Engineer: The target is an Agatevirus integrase, possibly a single domain of it: MKASKREASFRKDGSSYFMRLKQTGNTLPQPARITIWKWYWEHVGGVQGWETTRTYNRTFEDWAYAHAVFDEILRRADKVTTQA

The starting binder is a nanobody, numbered sequentially rather than by an antibody scheme: QVQLVETGGGLVQAGGSLRLSCAASGRTSDINAMAWFRQAPGTEREFVALIAVLDLAEYADSVKGRFVISRDNDKNMAYLQMNSLKSEDTAIYYCGATSDPDVNLALYARGYDYWGQGTQVTVSS

Folding the sequences together gives this model.
Amino acid sequence: MKASKREASFRKDGSSYFMRLKQTGNTLPQPARITIWKWYWEHVGGVQGWETTRTYNRTFEDWAYAHAVFDEILRRADKVTTQA
Amino acid sequence: QVQLVETGGGLVQAGGSLRLSCAASGRTSDINAMAWFRQAPGTEREFVALIAVLDLAEYADSVKGRFVISRDNDKNMAYLQMNSLKSEDTAIYYCGATSDPDVNLALYARGYDYWGQGTQVTVSS
Repeated sequence: MKASKREASFRKDGSSYFMRLKQTGNTLPQPARITIWKWYWEHVGGVQGWETTRTYNRTFEDWAYAHAVFDEILRRADKVTTQA
Repeated sequence: QVQLVETGGGLVQAGGSLRLSCAASGRTSDINAMAWFRQAPGTEREFVALIAVLDLAEYADSVKGRFVISRDNDKNMAYLQMNSLKSEDTAIYYCGATSDPDVNLALYARGYDYWGQGTQVTVSS
């Protein structure tokens, strides 16, 4: 059986990212989606805080292939900070 | 607004190589993906390759293993290295750019906000 979701946080080129792989259907080979959000520091008018923006979204027809892409993205990262 | 200019097209013998470049200027900070499409006479623009965040690339089946897309974000450049060229690769090659993070839409010409004027690639047998 395969996990229905994977998540990771990582850094690349001075930026922080959050990535989610999620199953989107039940019929084999199961479809999936990878989404990546980029964190940025917002400082406007004395108000500051961390915000996110979506920077990547892709669907896959094959769950096993989507996992391989997820692994490759983490391999390219400068530092993986969390995985679940 | 973003302006795109393609260079590097030309005439090449079958089996040869060519490298296309796409220079982006203007408000380039919002670009999420850049791509190459091509168009032969009497056809619609055909997806060739795209490059997205983290240098994540996608290729049309007809060019996998022969073409390599890359980019230099510091120079706002995208490149297409074309190897083992065939006569079927003859076309006008267009560079496209989009701010949309949805790579599924980026596989189609309608997913792109900006286009260059194109560069001709001709492969002689």

How does it sit?

Analyst: Every structure and binding effect here is computed, and none is measured. The binder lies along the target strand running from Arg54 to Thr59. In CDR3, Pro101 and Val103 form backbone hydrogen bonds with target Asn57, while Asn104 bonds to target Thr59. CDR1's Asn32 bonds to target Thr55.

In CDR2, Ala52, Val53 and Leu56 gather around target Tyr56, and Glu58 forms a salt bridge with target Arg58. Binder Leu54 rests against the target's Phe10, Lys12 and Tyr17.

Engineer: What happens with V53I/P101V in the binder?

Analyst: Val53 touches target Thr55 and Tyr56, and Pro101 lies against target Arg54 and Thr55. Predicted binding is essentially unchanged, so the starting design stays. Both replacements keep those contacts, suggesting that similar nonpolar side chains fit, although binder Asn32 loses its hydrogen bond.

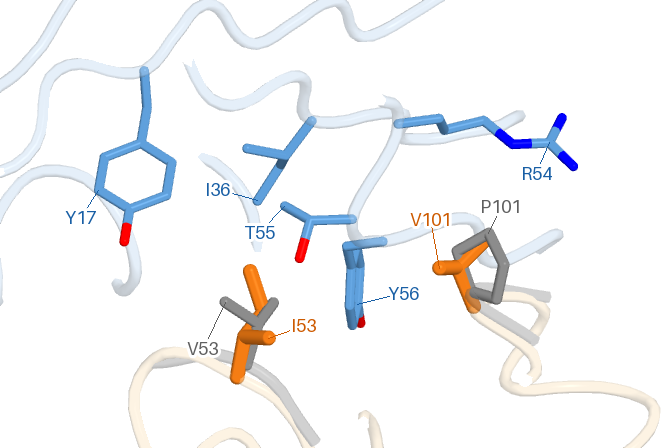
V53I/P101V near target Arg54, Thr55 and Tyr56, with old side chains gray, new ones orange and target residues blue. Here and below, any dashes link polar atoms that lie close in one sampled model; the text counts only contacts that most of the models share.

Engineer: And D55G/D102W?

Analyst: Binder Asp55 bonds through its backbone to target Arg76, while Asp102 only grazes target Asn57. The pair is predicted to weaken binding and is dropped. No reliable pose emerges, so added flexibility from glycine and crowding from tryptophan are only possible explanations.

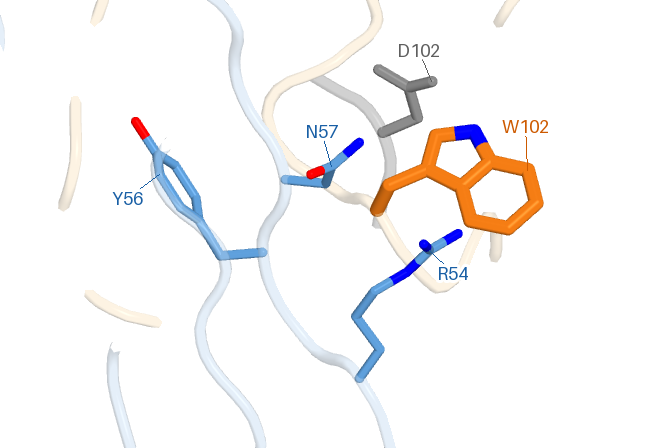
D102W overlaid on the earlier pose, beside target Arg54, Tyr56 and Asn57.

Engineer: What about N32L/V53D/P101D?

Analyst: All three original residues contact target Thr55, with Asn32 supplying a hydrogen bond. Predicted binding is improved, making this the best design so far. Leu32 now rests against that threonine, Asp53 hydrogen-bonds to it, and Asp101 adds a salt bridge to target Arg54. Binder Leu54 also reaches target Ile36, while Asp55 loses its backbone bond. Acidic groups plausibly suit this basic surface, but no single edit can take the credit.

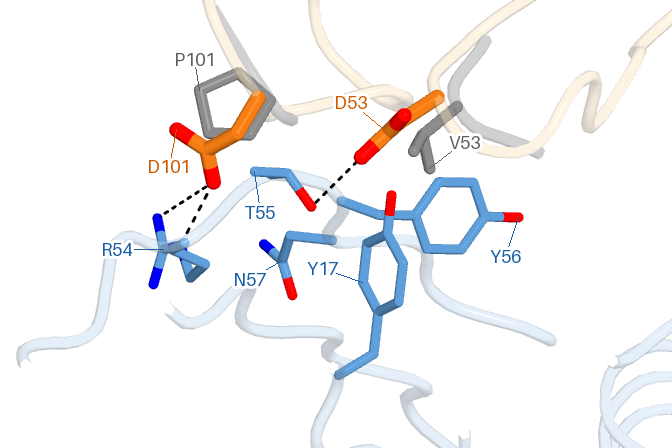
P101D and V53D with target Tyr17, Arg54, Thr55 and Tyr56.

Engineer: From that design, how does L54Y/N104G fare?

Analyst: Leu54 sits against target Phe10, Lys12, Tyr17 and Ile36, and Asn104 bonds to target Thr59. Predicted affinity decreases sharply, and neither edit is kept. The placement is uncertain, but tyrosine may crowd the leucine's patch, and glycine has no side chain for hydrogen bonding.

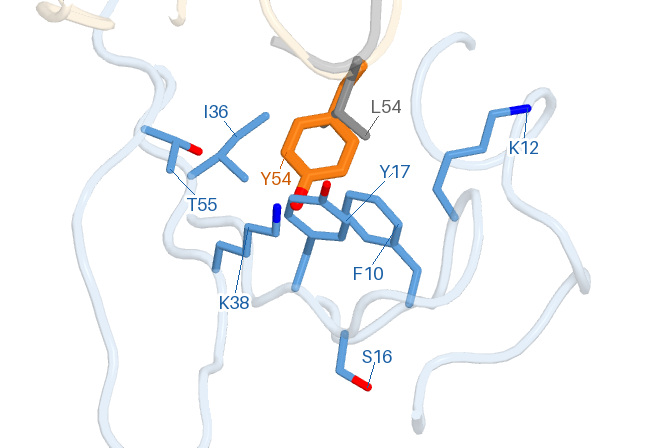
L54Y superimposed on the earlier pose, among target Phe10, Lys12, Tyr17 and Ile36.

Engineer: What does L54A/V103A do?

Analyst: Leu54 covers that same patch, and Val103 lies against target Tyr56 and Arg58. This candidate is expected to be a much weaker binder and is set aside. There is no dependable pose, though shortening both side chains probably sacrifices nonpolar contact.

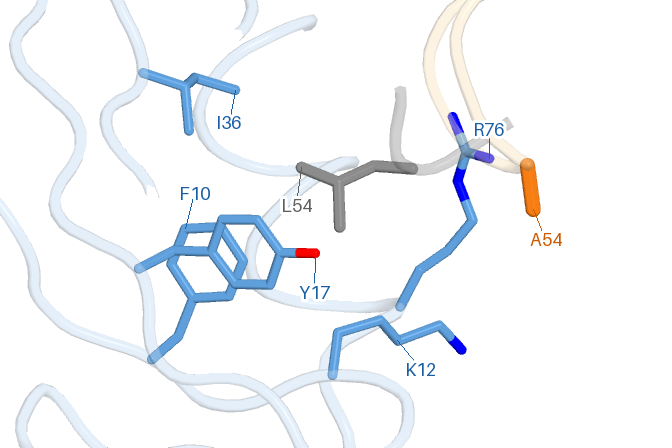
L54A placed on the earlier pose, with target Phe10, Lys12, Tyr17 and Ile36.

Engineer: And D101P/N104D?

Analyst: Asp101 has the salt bridge to target Arg54, and Asn104 contacts target Arg58 and Thr59. Predicted affinity increases, and this becomes the best design so far. Proline gives up the salt bridge but retains the backbone bond to target Asn57, while Asp104 preserves the asparagine's contacts. Negative charge near target Arg58 may help, or proline may steady the loop.

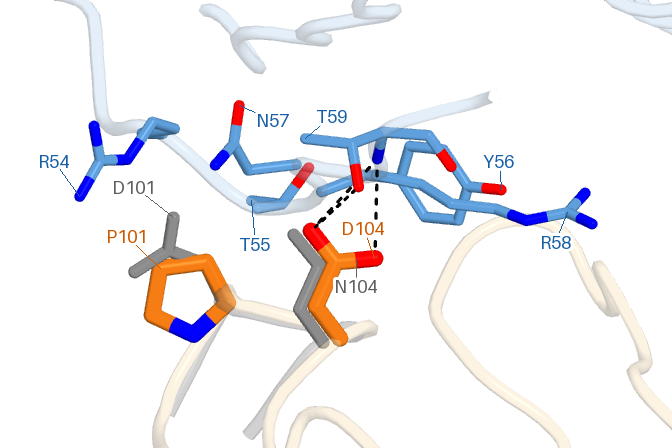
D101P/N104D along the target strand from Arg54 to Thr59.

Engineer: With those in place, what about A52T/L54R?

Analyst: Ala52 touches target Tyr56, and Leu54 occupies the patch around target Phe10. Predicted binding is greatly reduced, so both edits are discarded. Without a trustworthy pose, I can only suggest that arginine is repelled by target Lys12 or that threonine lacks room.

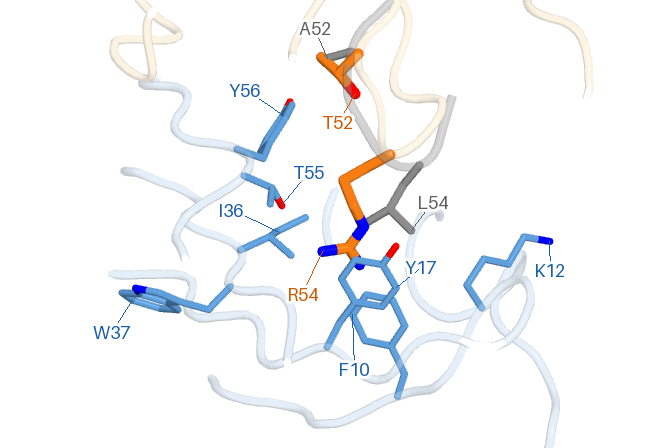
A52T/L54R overlaid on the earlier pose, near target Phe10, Lys12, Tyr17 and Tyr56.

Engineer: How about A52I/L54F/D55N?

Analyst: Ala52 and Leu54 have those same contacts, and Asp55 now just brushes target Arg76. The combination is predicted to weaken binding severely and is not kept. Its pose is unresolved. Isoleucine and phenylalanine are both hydrophobic, so size or shape may be the difficulty.

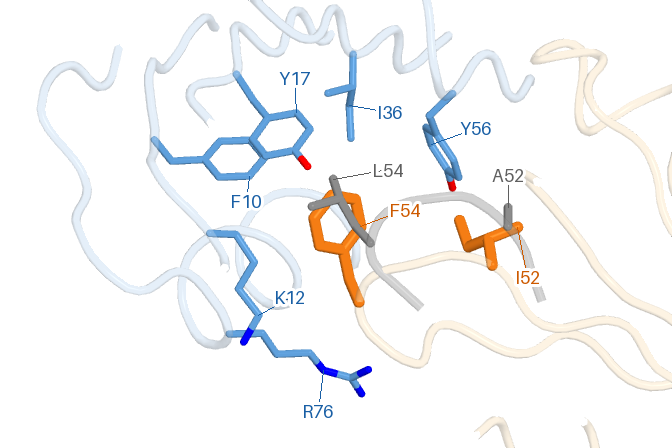
L54F and A52I with target Phe10, Tyr17, Ile36 and Tyr56.

Engineer: What comes of D102S/D104N?

Analyst: Asp102 hardly meets target Asn57, while Asp104 contacts target Arg58 and Thr59. Predicted binding is reduced, so both aspartates stay. Ser102 remains peripheral, and Asn104 still bonds to target Thr59 but loses contact with Arg58. That fits a benefit from charge at binder position 104, although the candidate removes both charges together.

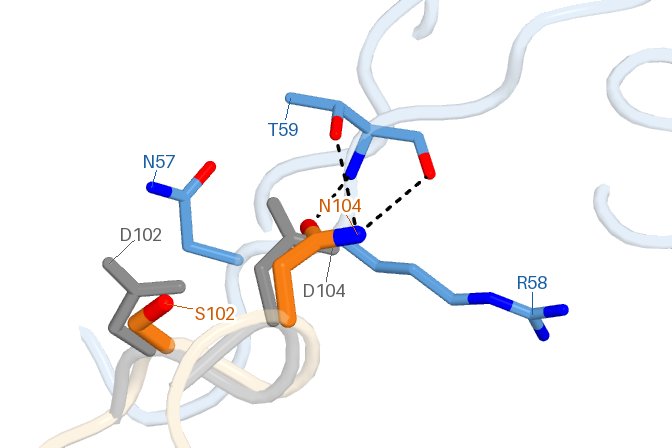
D102S/D104N beside target Asn57, Arg58 and Thr59.

Engineer: And L56V/D102N/V103I?

Analyst: Leu56 touches target Tyr56 and Ile73, Asp102 skims target Asn57, and Val103 meets target Tyr56 and Arg58. Predicted affinity is about the same, so the best design so far stands. The replacements reproduce those contacts. Modest aliphatic changes seem tolerated, and the charge at binder position 102 appears dispensable in this combination.

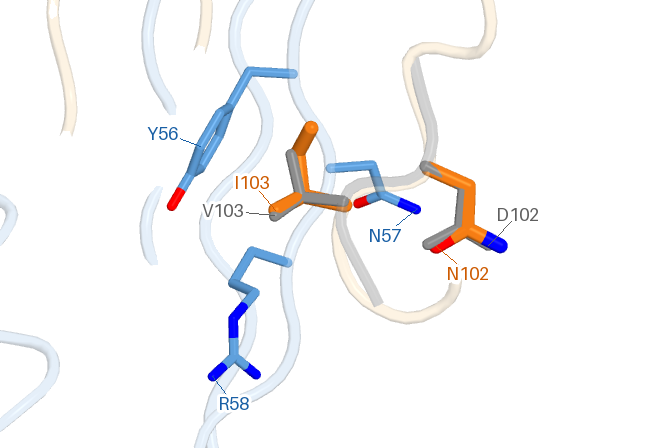
V103I and D102N with target Tyr56, Asn57 and Arg58.

Engineer: What is the effect of L32V/L54D?

Analyst: Leu32 leans on target Thr55, and Leu54 on target Phe10, Lys12, Tyr17 and Ile36. Predicted affinity decreases steeply, and the pair is dropped. No convincing pose results. Burying a carboxylate in that largely nonpolar patch is probably costly, even with a lysine nearby.

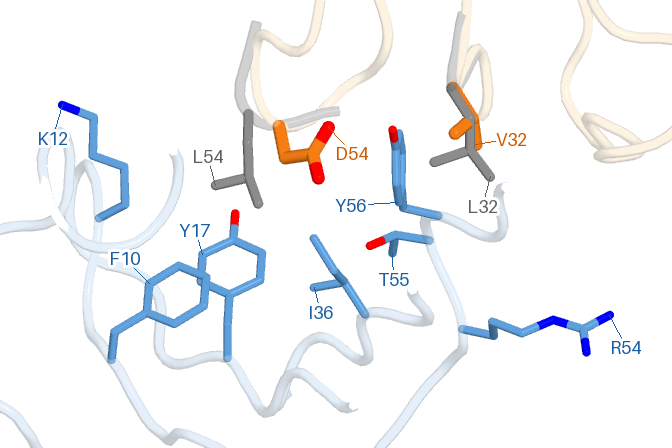
L32V/L54D laid over the earlier pose, with target Phe10, Tyr17, Ile36 and Thr55.

Engineer: How does L32N/A33I fare?

Analyst: Leu32 touches target Thr55, while Ala33 has no consistent target contact. This candidate is expected to be a stronger binder and becomes the best design so far. Asn32 bonds to the backbone of target Thr55, and binder Val103 gains packing against target Asn57. Ile33 makes no lasting contact either. It might shape the neighbouring loops, but the contacts do not establish its role.

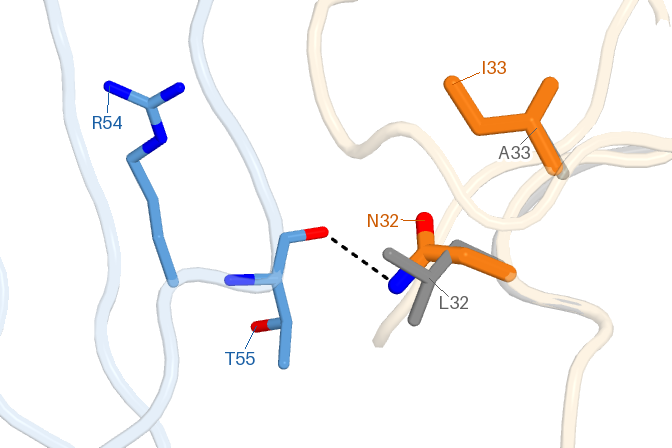
L32N/A33I with target Arg54 and Thr55.

Engineer: Building on that, what about D53A/P101R?

Analyst: Asp53 hydrogen-bonds to target Thr55, and Pro101 lies along target Arg54, Thr55 and Tyr56. Predicted binding is much reduced, so neither edit carries forward. Ala53 loses the hydrogen bond, Arg101 no longer touches target Tyr56, and binder Val103 loses its new packing. The missing bond and a positive charge beside target Arg54 could both contribute.

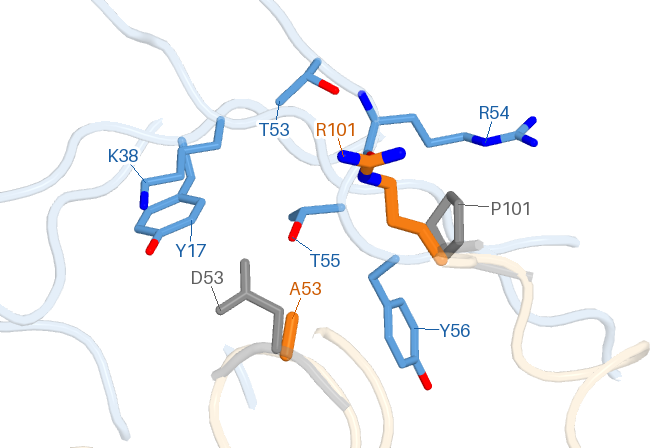
D53A/P101R near target Arg54, Thr55 and Tyr56.

Engineer: And E58Q/P101W/D104E?

Analyst: Glu58 pairs with target Arg58, Pro101 lines the strand, and Asp104 contacts target Arg58 and Thr59. These edits are predicted to weaken binding greatly and are left out. The binder shifts, and Trp101 lies against target Arg54, Thr55 and Asn57. Gln58 still touches target Arg58 but without a salt bridge, while binder Val103 and Glu104 lose that arginine. Its looser engagement is a plausible cause.

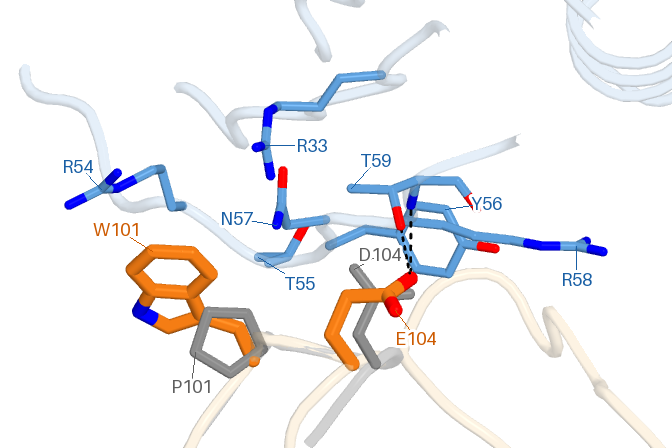
P101W and D104E with target Arg33 and the strand from Arg54 to Thr59.

Engineer: What happens with A52F/V103F?

Analyst: Both original residues touch target Tyr56, and Val103 also meets target Asn57 and Arg58. A far weaker binder is expected, so the edits are discarded. Phe52 still touches target Tyr56, while Phe103 leaves it but keeps its backbone bond. Binder Asp53 loses target Thr55 and Asp104 loses target Arg58, although Asn32 gains a bond to that threonine. The rings probably displace their neighbours.

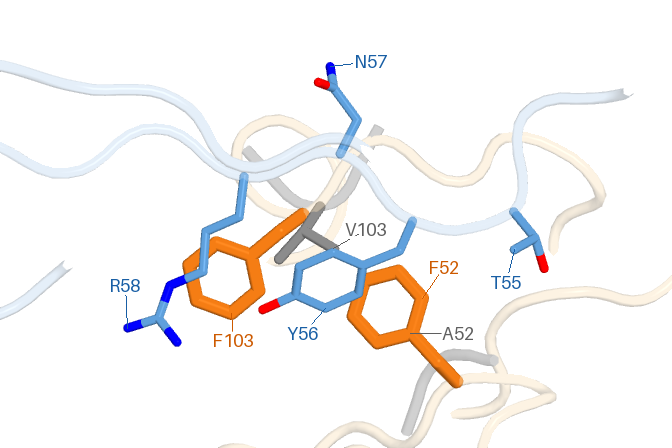
A52F/V103F beside target Thr55, Tyr56, Asn57 and Arg58.

Engineer: What about N32L/D53F/V103K?

Analyst: Asn32 and Asp53 bond to target Thr55, and Val103 covers target Tyr56 through Arg58. Predicted affinity decreases greatly, and the candidate is set aside. The bonds to target Thr55 disappear, and Lys103 retains only its backbone bond. Phe53 reaches target Phe10, Tyr17, Ile36 and Tyr56, while binder Leu54 trades target Tyr17 and Ile36 for Ile73. Phenylalanine may compete for the leucine's patch, and lysine may be repelled by target Arg58.

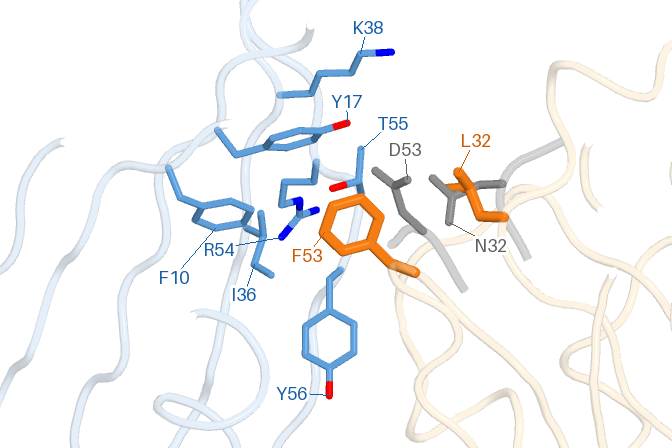
D53F and N32L with target Phe10, Tyr17, Ile36, Thr55 and Tyr56.

Engineer: Which design is best overall?

Analyst: It is the one produced by L32N/A33I: QVQLVETGGGLVQAGGSLRLSCAASGRTSDINIMAWFRQAPGTEREFVALIADLDLAEYADSVKGRFVISRDNDKNMAYLQMNSLKSEDTAIYYCGATSDPDVDLALYARGYDYWGQGTQVTVSS

Its net edits from the start are A33I/V53D/N104D. Predicted binding is greatly improved over the starting design, with moderate confidence in the modelled interface.

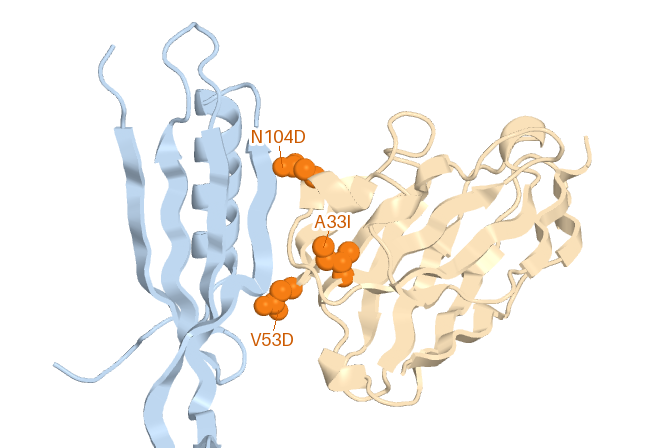
The whole final complex, with the target pale blue, the binder pale orange and the A33I/V53D/N104D side chains as orange spheres.

Engineer: What does this target want from a binder?

Analyst: The predictions favor backbone pairing with target Asn57 through binder positions 101 and 103, with compact side chains such as proline and valine. Around these, they favor binder Asn32 and Asp53 bonding to target Thr55, and acidic Glu58 and Asp104 beside target Arg58, with Asp104 also bonding to target Thr59. Binder Ile33 accompanies these, with its own contribution unresolved.

For nonpolar contact, they favor binder Leu54 on the patch around target Phe10 and Tyr17, plus a small Ala52 and an aliphatic residue at binder position 56 against target Tyr56. Every candidate replacing Leu54 is predicted to bind much more weakly, though each carries other edits too. With the same caveat, the predictions argue against aromatic bulk at binder positions 52, 53 and 101 to 103, and against positive charges facing the target's arginines.